Substitutions in a nanobody against a DUF296 domain-containing protein

The target was a DUF296 domain-containing protein from an Acidobacteriota bacterium.

Target sequence: MKSQTFPQHRDHLLVLNPNDEFFACLTEFAKKTGIEGARFAAIGAFESSTVAYWNRETRQYENMEVSEQVEVASLSGSIGRSGDDVKIHAHAVLDRRYGSAIGGHLVRGVVYPTLEIFVVDYGTRLTRRMDDKTGLWLLDL

Starting nanobody, numbered sequentially rather than by an antibody scheme: QVQLQESGGGLVQAGGSLRLSCAASGSVFSNAIWTWYRQAPGKQREWVATMFSDGSTLYASSVEGRFTLSRDNAKNTVYLQMNSLKPEDTAVYYCNLIQNLEHYWGQGTQVTVSS

The predicted pose of the binder on its target:
């Protein structure tokens, strides 16, 4: 187990509009605001999205395309850095028409009509480093 | 380690056409997703079009029927054919590649549509 304590934080609220994309908007916000370590949660809807499953045998993500309107029942994750690059790690549960759900690592999400993103900015860098054994960008505490 | 380079932007009269290119240097994986975004002055980046790993495409409603994605796998390049251009299409166009949850961005190419 590894841990880190944050003494202070700032809260931000982003409201995304139709045709905004989750990662593009959150990345731009993180760069403009100077966020180097944060957590977030979001609620809203996507008109188009992709989730993925990590297949440890192939060491690749398997994409699952969601070409229909969904409710974003759960979307949470963290913002960190690798050098100057913003690293967003997000998981989502997306509710389809009639209530069935699909979830996984969020790969992309195009918003319609809105997404509310609540961000807790720790004011400290969360570093992500490539782990050669898994091929994944892991938090380096 | 993927670097993206956009090209093909420029000044064009309304109703005209441009073809943008985005070339990747480095390894492009079989699960790669290519996306074009655009950003007008003072606005946030907005989604334009996506090409999924199986070659299928999806377009924002504002460009559907006017813009067409294609790719050349041998050159690791995607193209955005933009027809019937409007002044509202004026923006910096950015290429994005997603593979294994990693997002790669180009530096952008300016498209200006005069009335």
């Amino acid at each position: 187990m590894k841990s880190q304590t944050f003494p202070q934080h700032r809260d931000h609220l982003l409201v995304l509009n139709p045709n905004d994309e989750f990662f593009a908007c959150l990345t731009e916000f993180a760069k403009k605001t100077g966020i180097e370590g944060a957590r977030f949660a979001a609620i809203g809807a996507f008109e188009s999205s992709t989730v993925a499953y990590w297949n440890r045998e192939t060491r690749q993500y398997e994409n699952m395309e969601v070409s229909e309107q969904v409710e974003v029942a759960s979307l949470s994750g963290s913002i960190g850095r690798s050098g100057d690059d913003v690293k967003i790690h997000a998981h989502a549960v997306l509710d389809r028409r009639y209530g069935s759900a699909i979830g996984g690592h969020l790969v992309r999400g195009v918003v319609y009509p809105t997404l509310e993103i609540f961000v807790v900015d720790y004011g400290t860098r969360l570093t992500r480093r490539m782990d050669d054994k898994t091929g994944l960008w892991l938090l380096d505490l | 380690q993927v670097q993206l380079q956009e090209s093909g932007g420029g000044l064009v009269q309304a109703g005209g056409s441009l073809r943008l290119s985005c070339a990747a240097s480095g390894s492009v994986f079989s699960n790669a997703i290519w996306t074009w975004y655009r950003q007008a002055p003072g606005k946030q980046r907005e989604w334009v079009a996506t090409m999924f790993s199986d070659g299928s495409t999806l377009y924002a409603s504002s460009v559907e029927g006017r813009f067409t994605l294609s790719r050349d796998n041998a050159k690791n390049t995607v193209y955005l054919q933009m027809n019937s251009l409007k002044p509202e299409d004026t923006a910096v166009y950015y290429c994005n590649l997603i593979q294994n949850l990693e997002h790669y961005w180009g530096q952008g190419t300016q498209v200006t549509v005069s009335s």

All structures and changes in binding described here were computed, not measured.

Design 1 changed threonine 50 to lysine in CDR2 of the starting nanobody, which served as the baseline. The threonine had only grazed target Arg108. Computed binding went down sharply. The lysine variant could not be placed on the target with confidence, possibly because a long, positively charged side chain fitted badly beside the arginine.

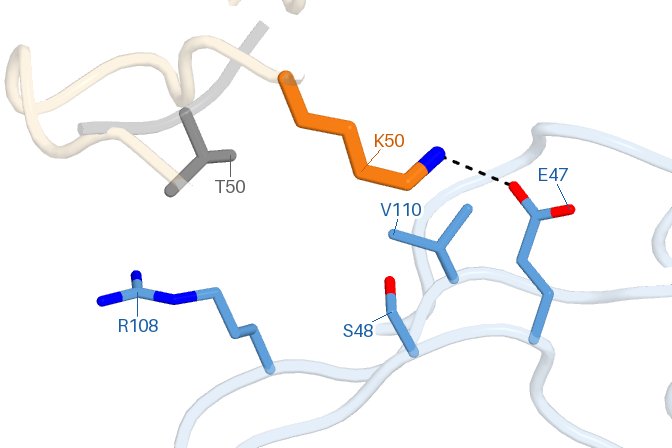
Binder threonine 50 to lysine near target Ser48, Arg108 and Val110, with the old side chain gray, the new one orange and target residues blue. These views use one predicted model apiece and draw its polar contacts as dashes; the text goes by what most predictions agree on, which may be fewer bonds.

Design 2 changed asparagine 31 to serine in CDR1. The asparagine had hydrogen-bonded to the backbone of target Tyr61 and, through its own backbone, to target Asn63. Predicted affinity was essentially unchanged, and the baseline was kept. Serine only brushed Asn63, and binder Asn100 lost its bond to the Tyr61 backbone, while binder Ile98 gained packing on target Arg108. The lost bonds were apparently either worth little or compensated.

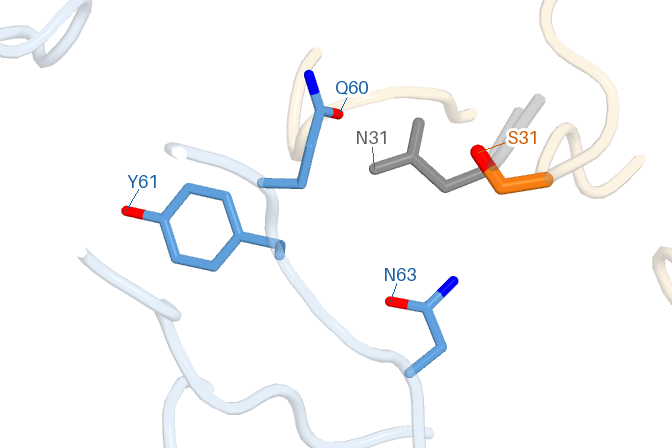
Binder asparagine 31 to serine, with target Gln60, Tyr61 and Asn63.

In design 3, the substitution was glutamate 102 to tyrosine in CDR3. The glutamate had formed a salt bridge with target Lys87 and had both hydrogen-bonded to and packed against target Trp137. The change was predicted to be tolerated but brought no advantage, so it was not retained. Tyrosine lay against both residues and bonded to the Trp137 backbone, suggesting that aromatic packing could stand in for the charge pair.

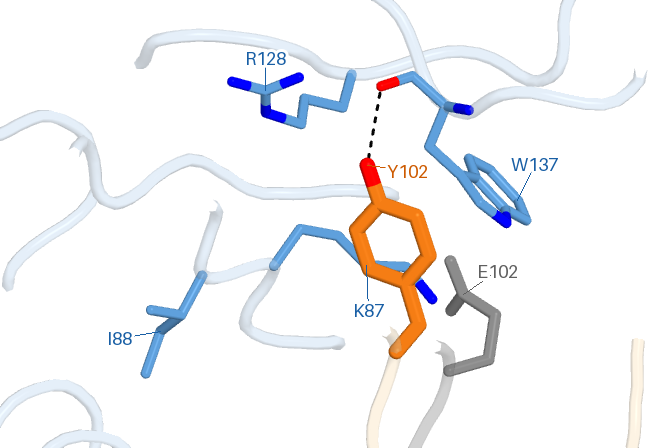
Binder glutamate 102 to tyrosine, with target Lys87, Ile88, Arg128 and Trp137.

Design 4 took phenylalanine 52 to tryptophan in CDR2, where the phenyl ring had rested on target Glu65 and Arg108. This was a poorer predicted binder than the baseline. No reliable bound arrangement emerged, and the larger indole may have needed more room than these two long side chains allowed.

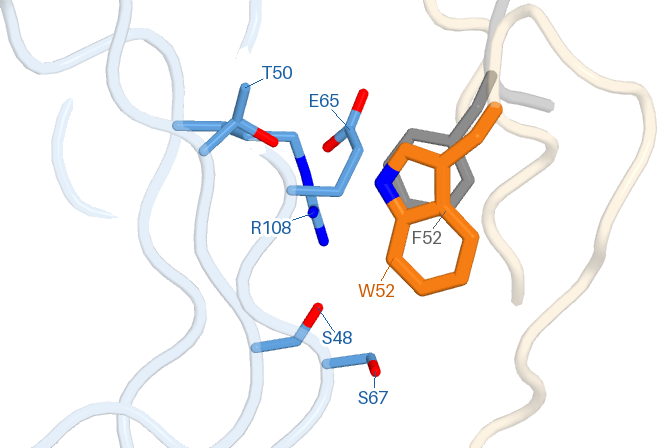
Binder phenylalanine 52 to tryptophan, with target Thr50, Glu65 and Arg108.

Design 5 combined two CDR3 substitutions, isoleucine 98 to valine and asparagine 100 to tyrosine. The isoleucine had packed on target Val107, while the asparagine had lain against target Tyr61 and bonded to its backbone. Computed binding stayed about level, and neither change was kept. Valine still reached Val107, and tyrosine covered target Gln60 and Tyr61, but positions 31 and 100 both lost their bonds to the Tyr61 backbone. Added packing may have offset those losses, although the two substitutions could not be assessed separately.

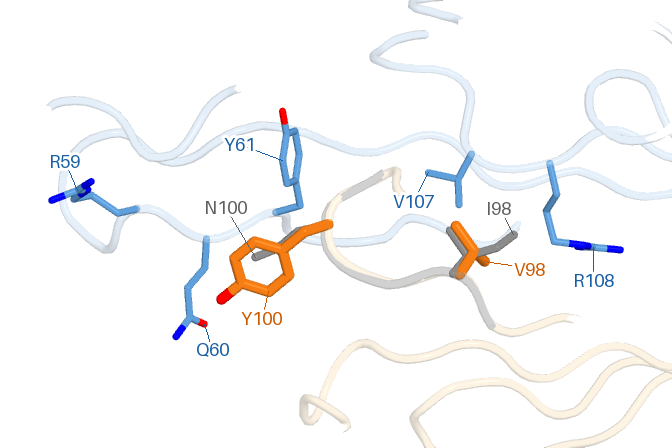
Binder isoleucine 98 to valine and asparagine 100 to tyrosine, with target Gln60, Tyr61 and Val107.

Design 6 paired asparagine 31 to threonine with leucine 58 to phenylalanine in CDR2. Asn31 had bonded to target Tyr61 and Asn63, whereas Leu58 had made only marginal contact with target Ser48 and Arg108. Predicted affinity hardly moved, leaving the baseline in place. Threonine skimmed Tyr61 and Asn63, and binder Asn100 lost its bond to Tyr61. New packing may have balanced this: Phe58 met Ser48, binder Ile33 met target Thr50, and binder Ile98 met Arg108.

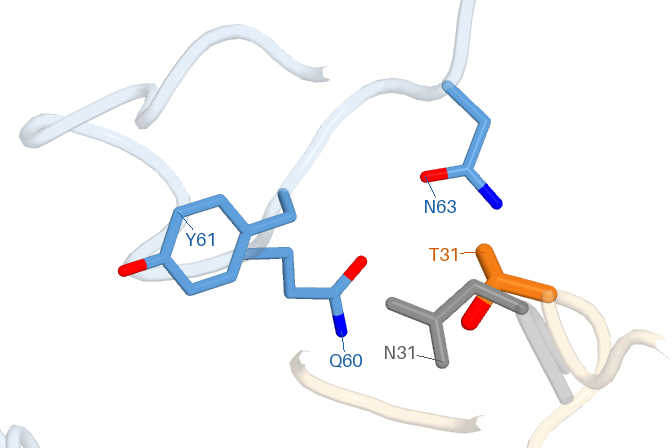
Binder asparagine 31 to threonine, with target Gln60, Tyr61 and Asn63.

Design 7 changed isoleucine 98 to glutamine, replacing a side chain that had packed on target Val107. The substitution was predicted to destabilize the complex. The binding orientation became uncertain, so no new contacts could be assigned. A polar amide was probably a poor partner for Val107, a reading consistent with the nonpolar valine accepted in design 5.

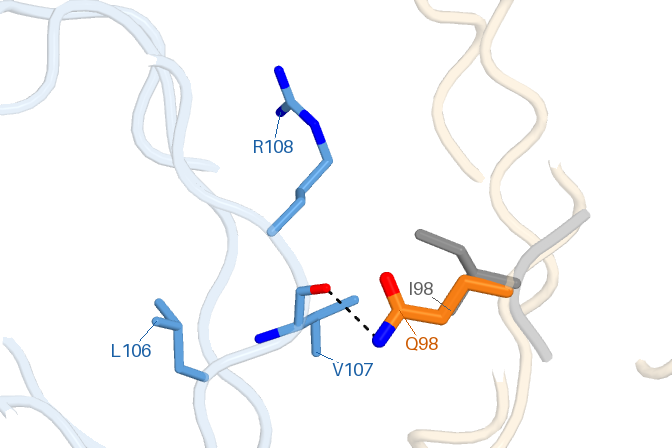
Binder isoleucine 98 to glutamine, with target Leu106, Val107 and Arg108.

In design 8, CDR1 received the substitution isoleucine 33 to tyrosine. The isoleucine had leaned on target Arg108. The change was predicted to be damaging and was dropped. The modelled complex was too uncertain to interpret, but a long, rigid ring may not have fitted a site occupied by a compact aliphatic group.

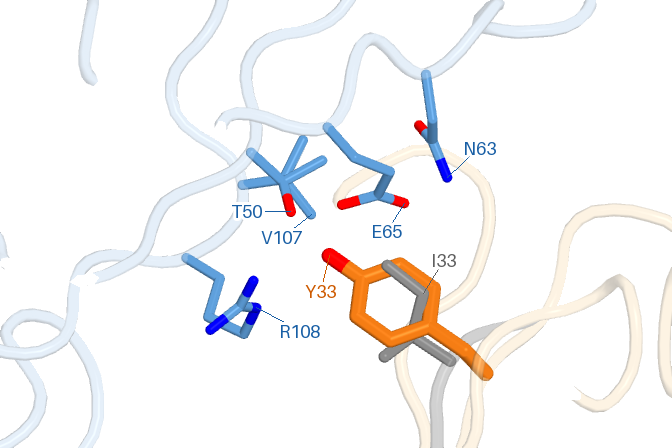
Binder isoleucine 33 to tyrosine, with target Thr50, Glu65 and Arg108.

Design 9 changed asparagine 31 to histidine, again replacing the residue bonded to target Tyr61 and Asn63. Computed binding was comparable to that of the baseline, which was retained. Histidine kept only the bond from its backbone to Asn63. As with serine, binder Asn100 lost its bond to Tyr61 and binder Ile98 gained contact with target Arg108. The side chain at position 31 therefore seemed to matter little.

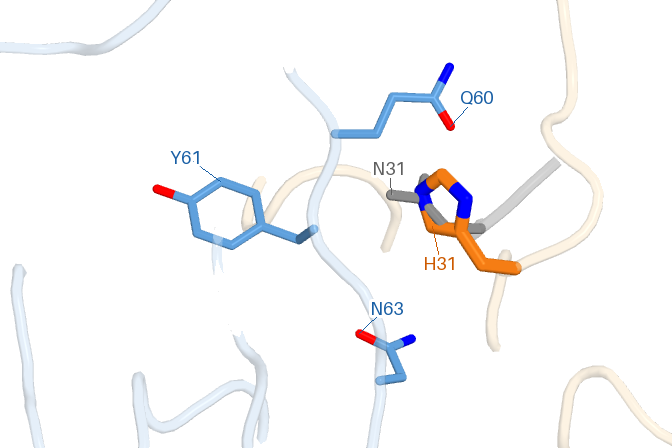
Binder asparagine 31 to histidine, with target Gln60, Tyr61 and Asn63.

Design 10 changed asparagine 100 to glutamine, at the residue that had packed on target Tyr61 and bonded to its backbone. Predicted affinity rose, and this design became the baseline. Glutamine preserved both interactions and also packed on target Gln60, while binder Ile33 gained contact with target Thr50. The extra methylene probably let the side chain cover more surface without giving up the hydrogen bond that tyrosine had lacked in design 5.

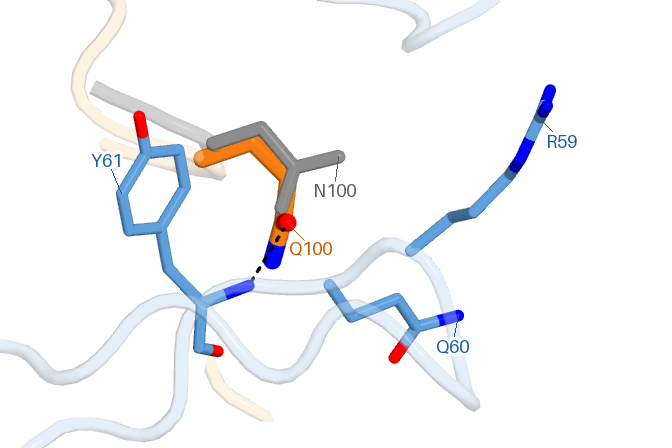
Binder asparagine 100 to glutamine, with target Arg59, Gln60 and Tyr61.

Design 11 added histidine 103 to arginine in CDR3. In the new baseline, the histidine had packed against target Phe23, a helix residue, and bonded to the backbone of target Val107. The substitution was predicted to stabilize the complex and was carried forward with Gln100. Arginine made the same contacts, so these alone did not explain the gain. Its guanidinium group may have offered better hydrogen-bond geometry or a more favorable interaction with the aromatic ring.

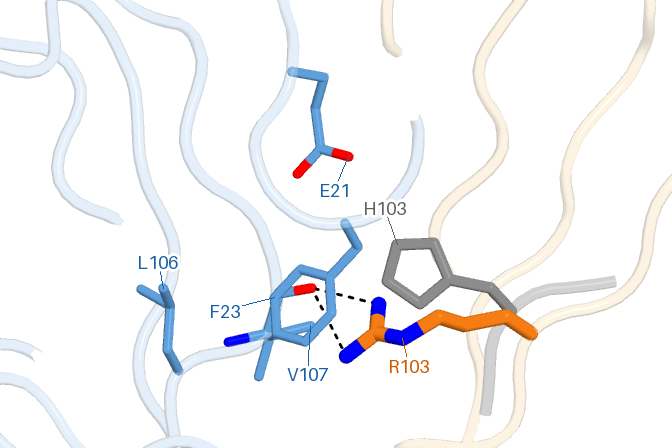
Binder histidine 103 to arginine, with target Glu21, Phe23 and Val107.

Design 12 changed isoleucine 33 to asparagine. The isoleucine now packed on both target Thr50 and Arg108. Computed binding went down, and the baseline stood. Asparagine made only glancing contact with those residues and with target Asn63, Glu65 and Val107, and a new bond from binder Ser53 to Glu65 evidently did not compensate. Together with design 8, this suggested a need for a nonpolar side chain of moderate size.

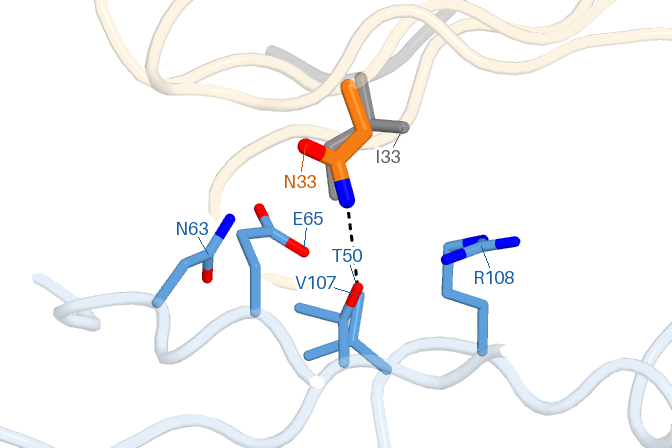
Binder isoleucine 33 to asparagine, with target Thr50, Asn63, Glu65, Val107 and Arg108.

Design 13 combined threonine 50 to valine with phenylalanine 52 to leucine. The threonine had lain at the edge of target Arg108, and the phenylalanine had packed on Arg108 and target Glu65. This was a much better predicted binder, and it became the baseline. Valine still only grazed Arg108, and leucine packed on Glu65 alone. Elsewhere, binder Phe29 reached target Gln60, binder Trp47 bonded to the backbone of target Asn19, and binder Ser53 bonded to target Asn63. Compact, nonpolar side chains may have let the nanobody settle more closely, consistent with the losses predicted for lysine and tryptophan at these positions. Neither substitution was tested alone, so the gain belonged to the pair.

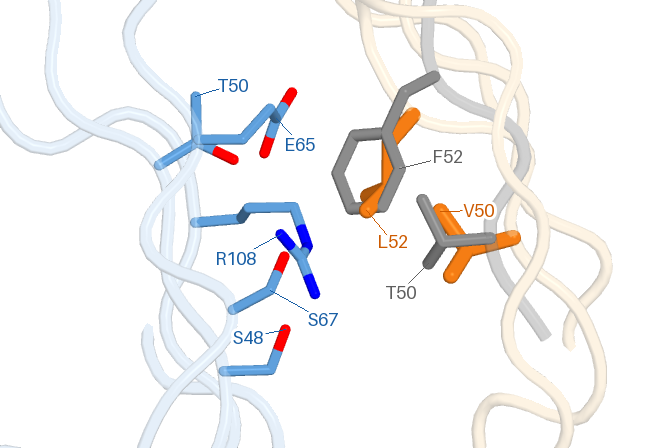
Binder threonine 50 to valine and phenylalanine 52 to leucine, with target Ser48, Glu65 and Arg108.

Design 14 joined aspartate 54 to serine in CDR2 with arginine 103 to lysine. The aspartate had made slight contact with target Glu65, while the arginine had packed on target Phe23 and bonded to the target Val107 backbone. Predicted affinity fell, and both changes were discarded. Lysine kept the arginine's contacts, but Ser54 had no persistent partner, and binder Ser53 lost its packing on target Asn63 and Glu65. A loosened CDR2 loop, a less suitable cation at position 103, or both could have been responsible.

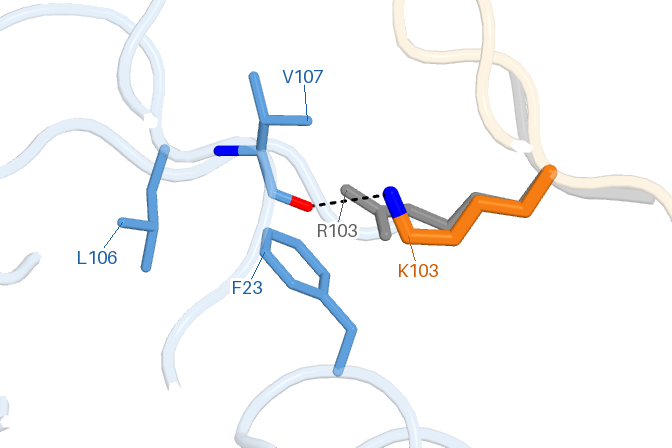
Binder arginine 103 to lysine, with target Phe23, Leu106 and Val107.

Design 15 changed glutamine 100 to tyrosine. The glutamine had packed on target Gln60 and Tyr61 and bonded to the Tyr61 backbone. The substitution was predicted to be damaging. Tyrosine kept the packing but bonded instead to Gln60 and the backbone of target Arg59, and binder Ile98 gained contact with target Val107. However, binder Phe29, Asn31 and Ser53 lost interactions with target Gln60, Asn63 and Glu65, respectively, suggesting that the ring displaced the neighboring loops. This fitted design 5, where tyrosine had merely matched asparagine, itself a poorer predicted choice than glutamine.

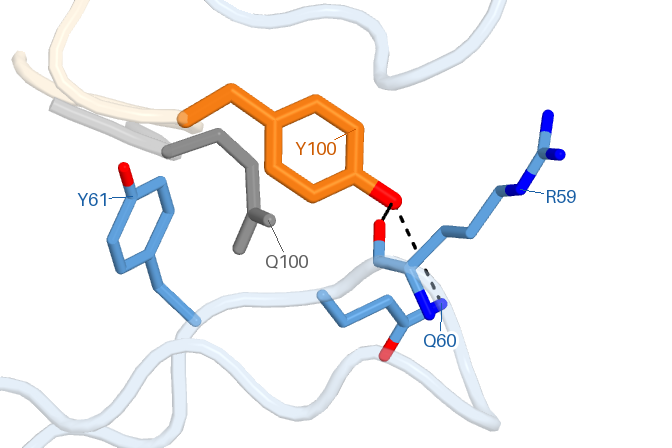
Binder glutamine 100 to tyrosine, with target Arg59, Gln60 and Tyr61.

Design 13 was the best overall, carrying Val50, Leu52, Gln100 and Arg103. It had a confidently modelled interface and was a far better predicted binder than the starting nanobody.

Final sequence: QVQLQESGGGLVQAGGSLRLSCAASGSVFSNAIWTWYRQAPGKQREWVAVMLSDGSTLYASSVEGRFTLSRDNAKNTVYLQMNSLKPEDTAVYYCNLIQQLERYWGQGTQVTVSS

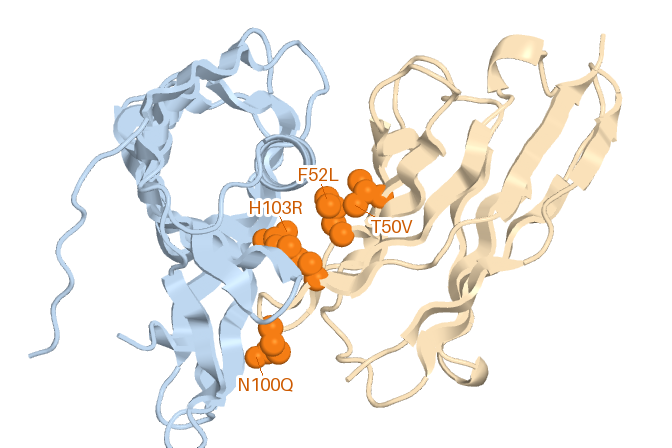
The final complex, with the target pale blue, the binder pale orange and the side chains that differ from the start shown as orange spheres.

The predictions favored an interface carried largely by CDR3, with glutamine at position 100 against target Gln60 and Tyr61, and arginine at 103 against target Phe23 and the Val107 backbone. Between them, the unvaried Leu101 packed on target Tyr61, His105 and Val107, and either glutamate or tyrosine at 102 suited target Lys87 and Trp137. Binder Phe29, Tyr37, Trp47 and Ser53 supplied further contacts but were never substituted, while position 31 accepted several polar residues.

Facing the target strands around Thr50, Glu65, Val107 and Arg108, the predictions favored modestly sized aliphatic side chains: isoleucine at binder positions 33 and 98, and valine at 50 together with leucine at 52. They argued against lysine at 50, tyrosine at 33, tryptophan at 52, polar amides at 33 or 98, tyrosine in place of Gln100, and the combination of Ser54 with Lys103.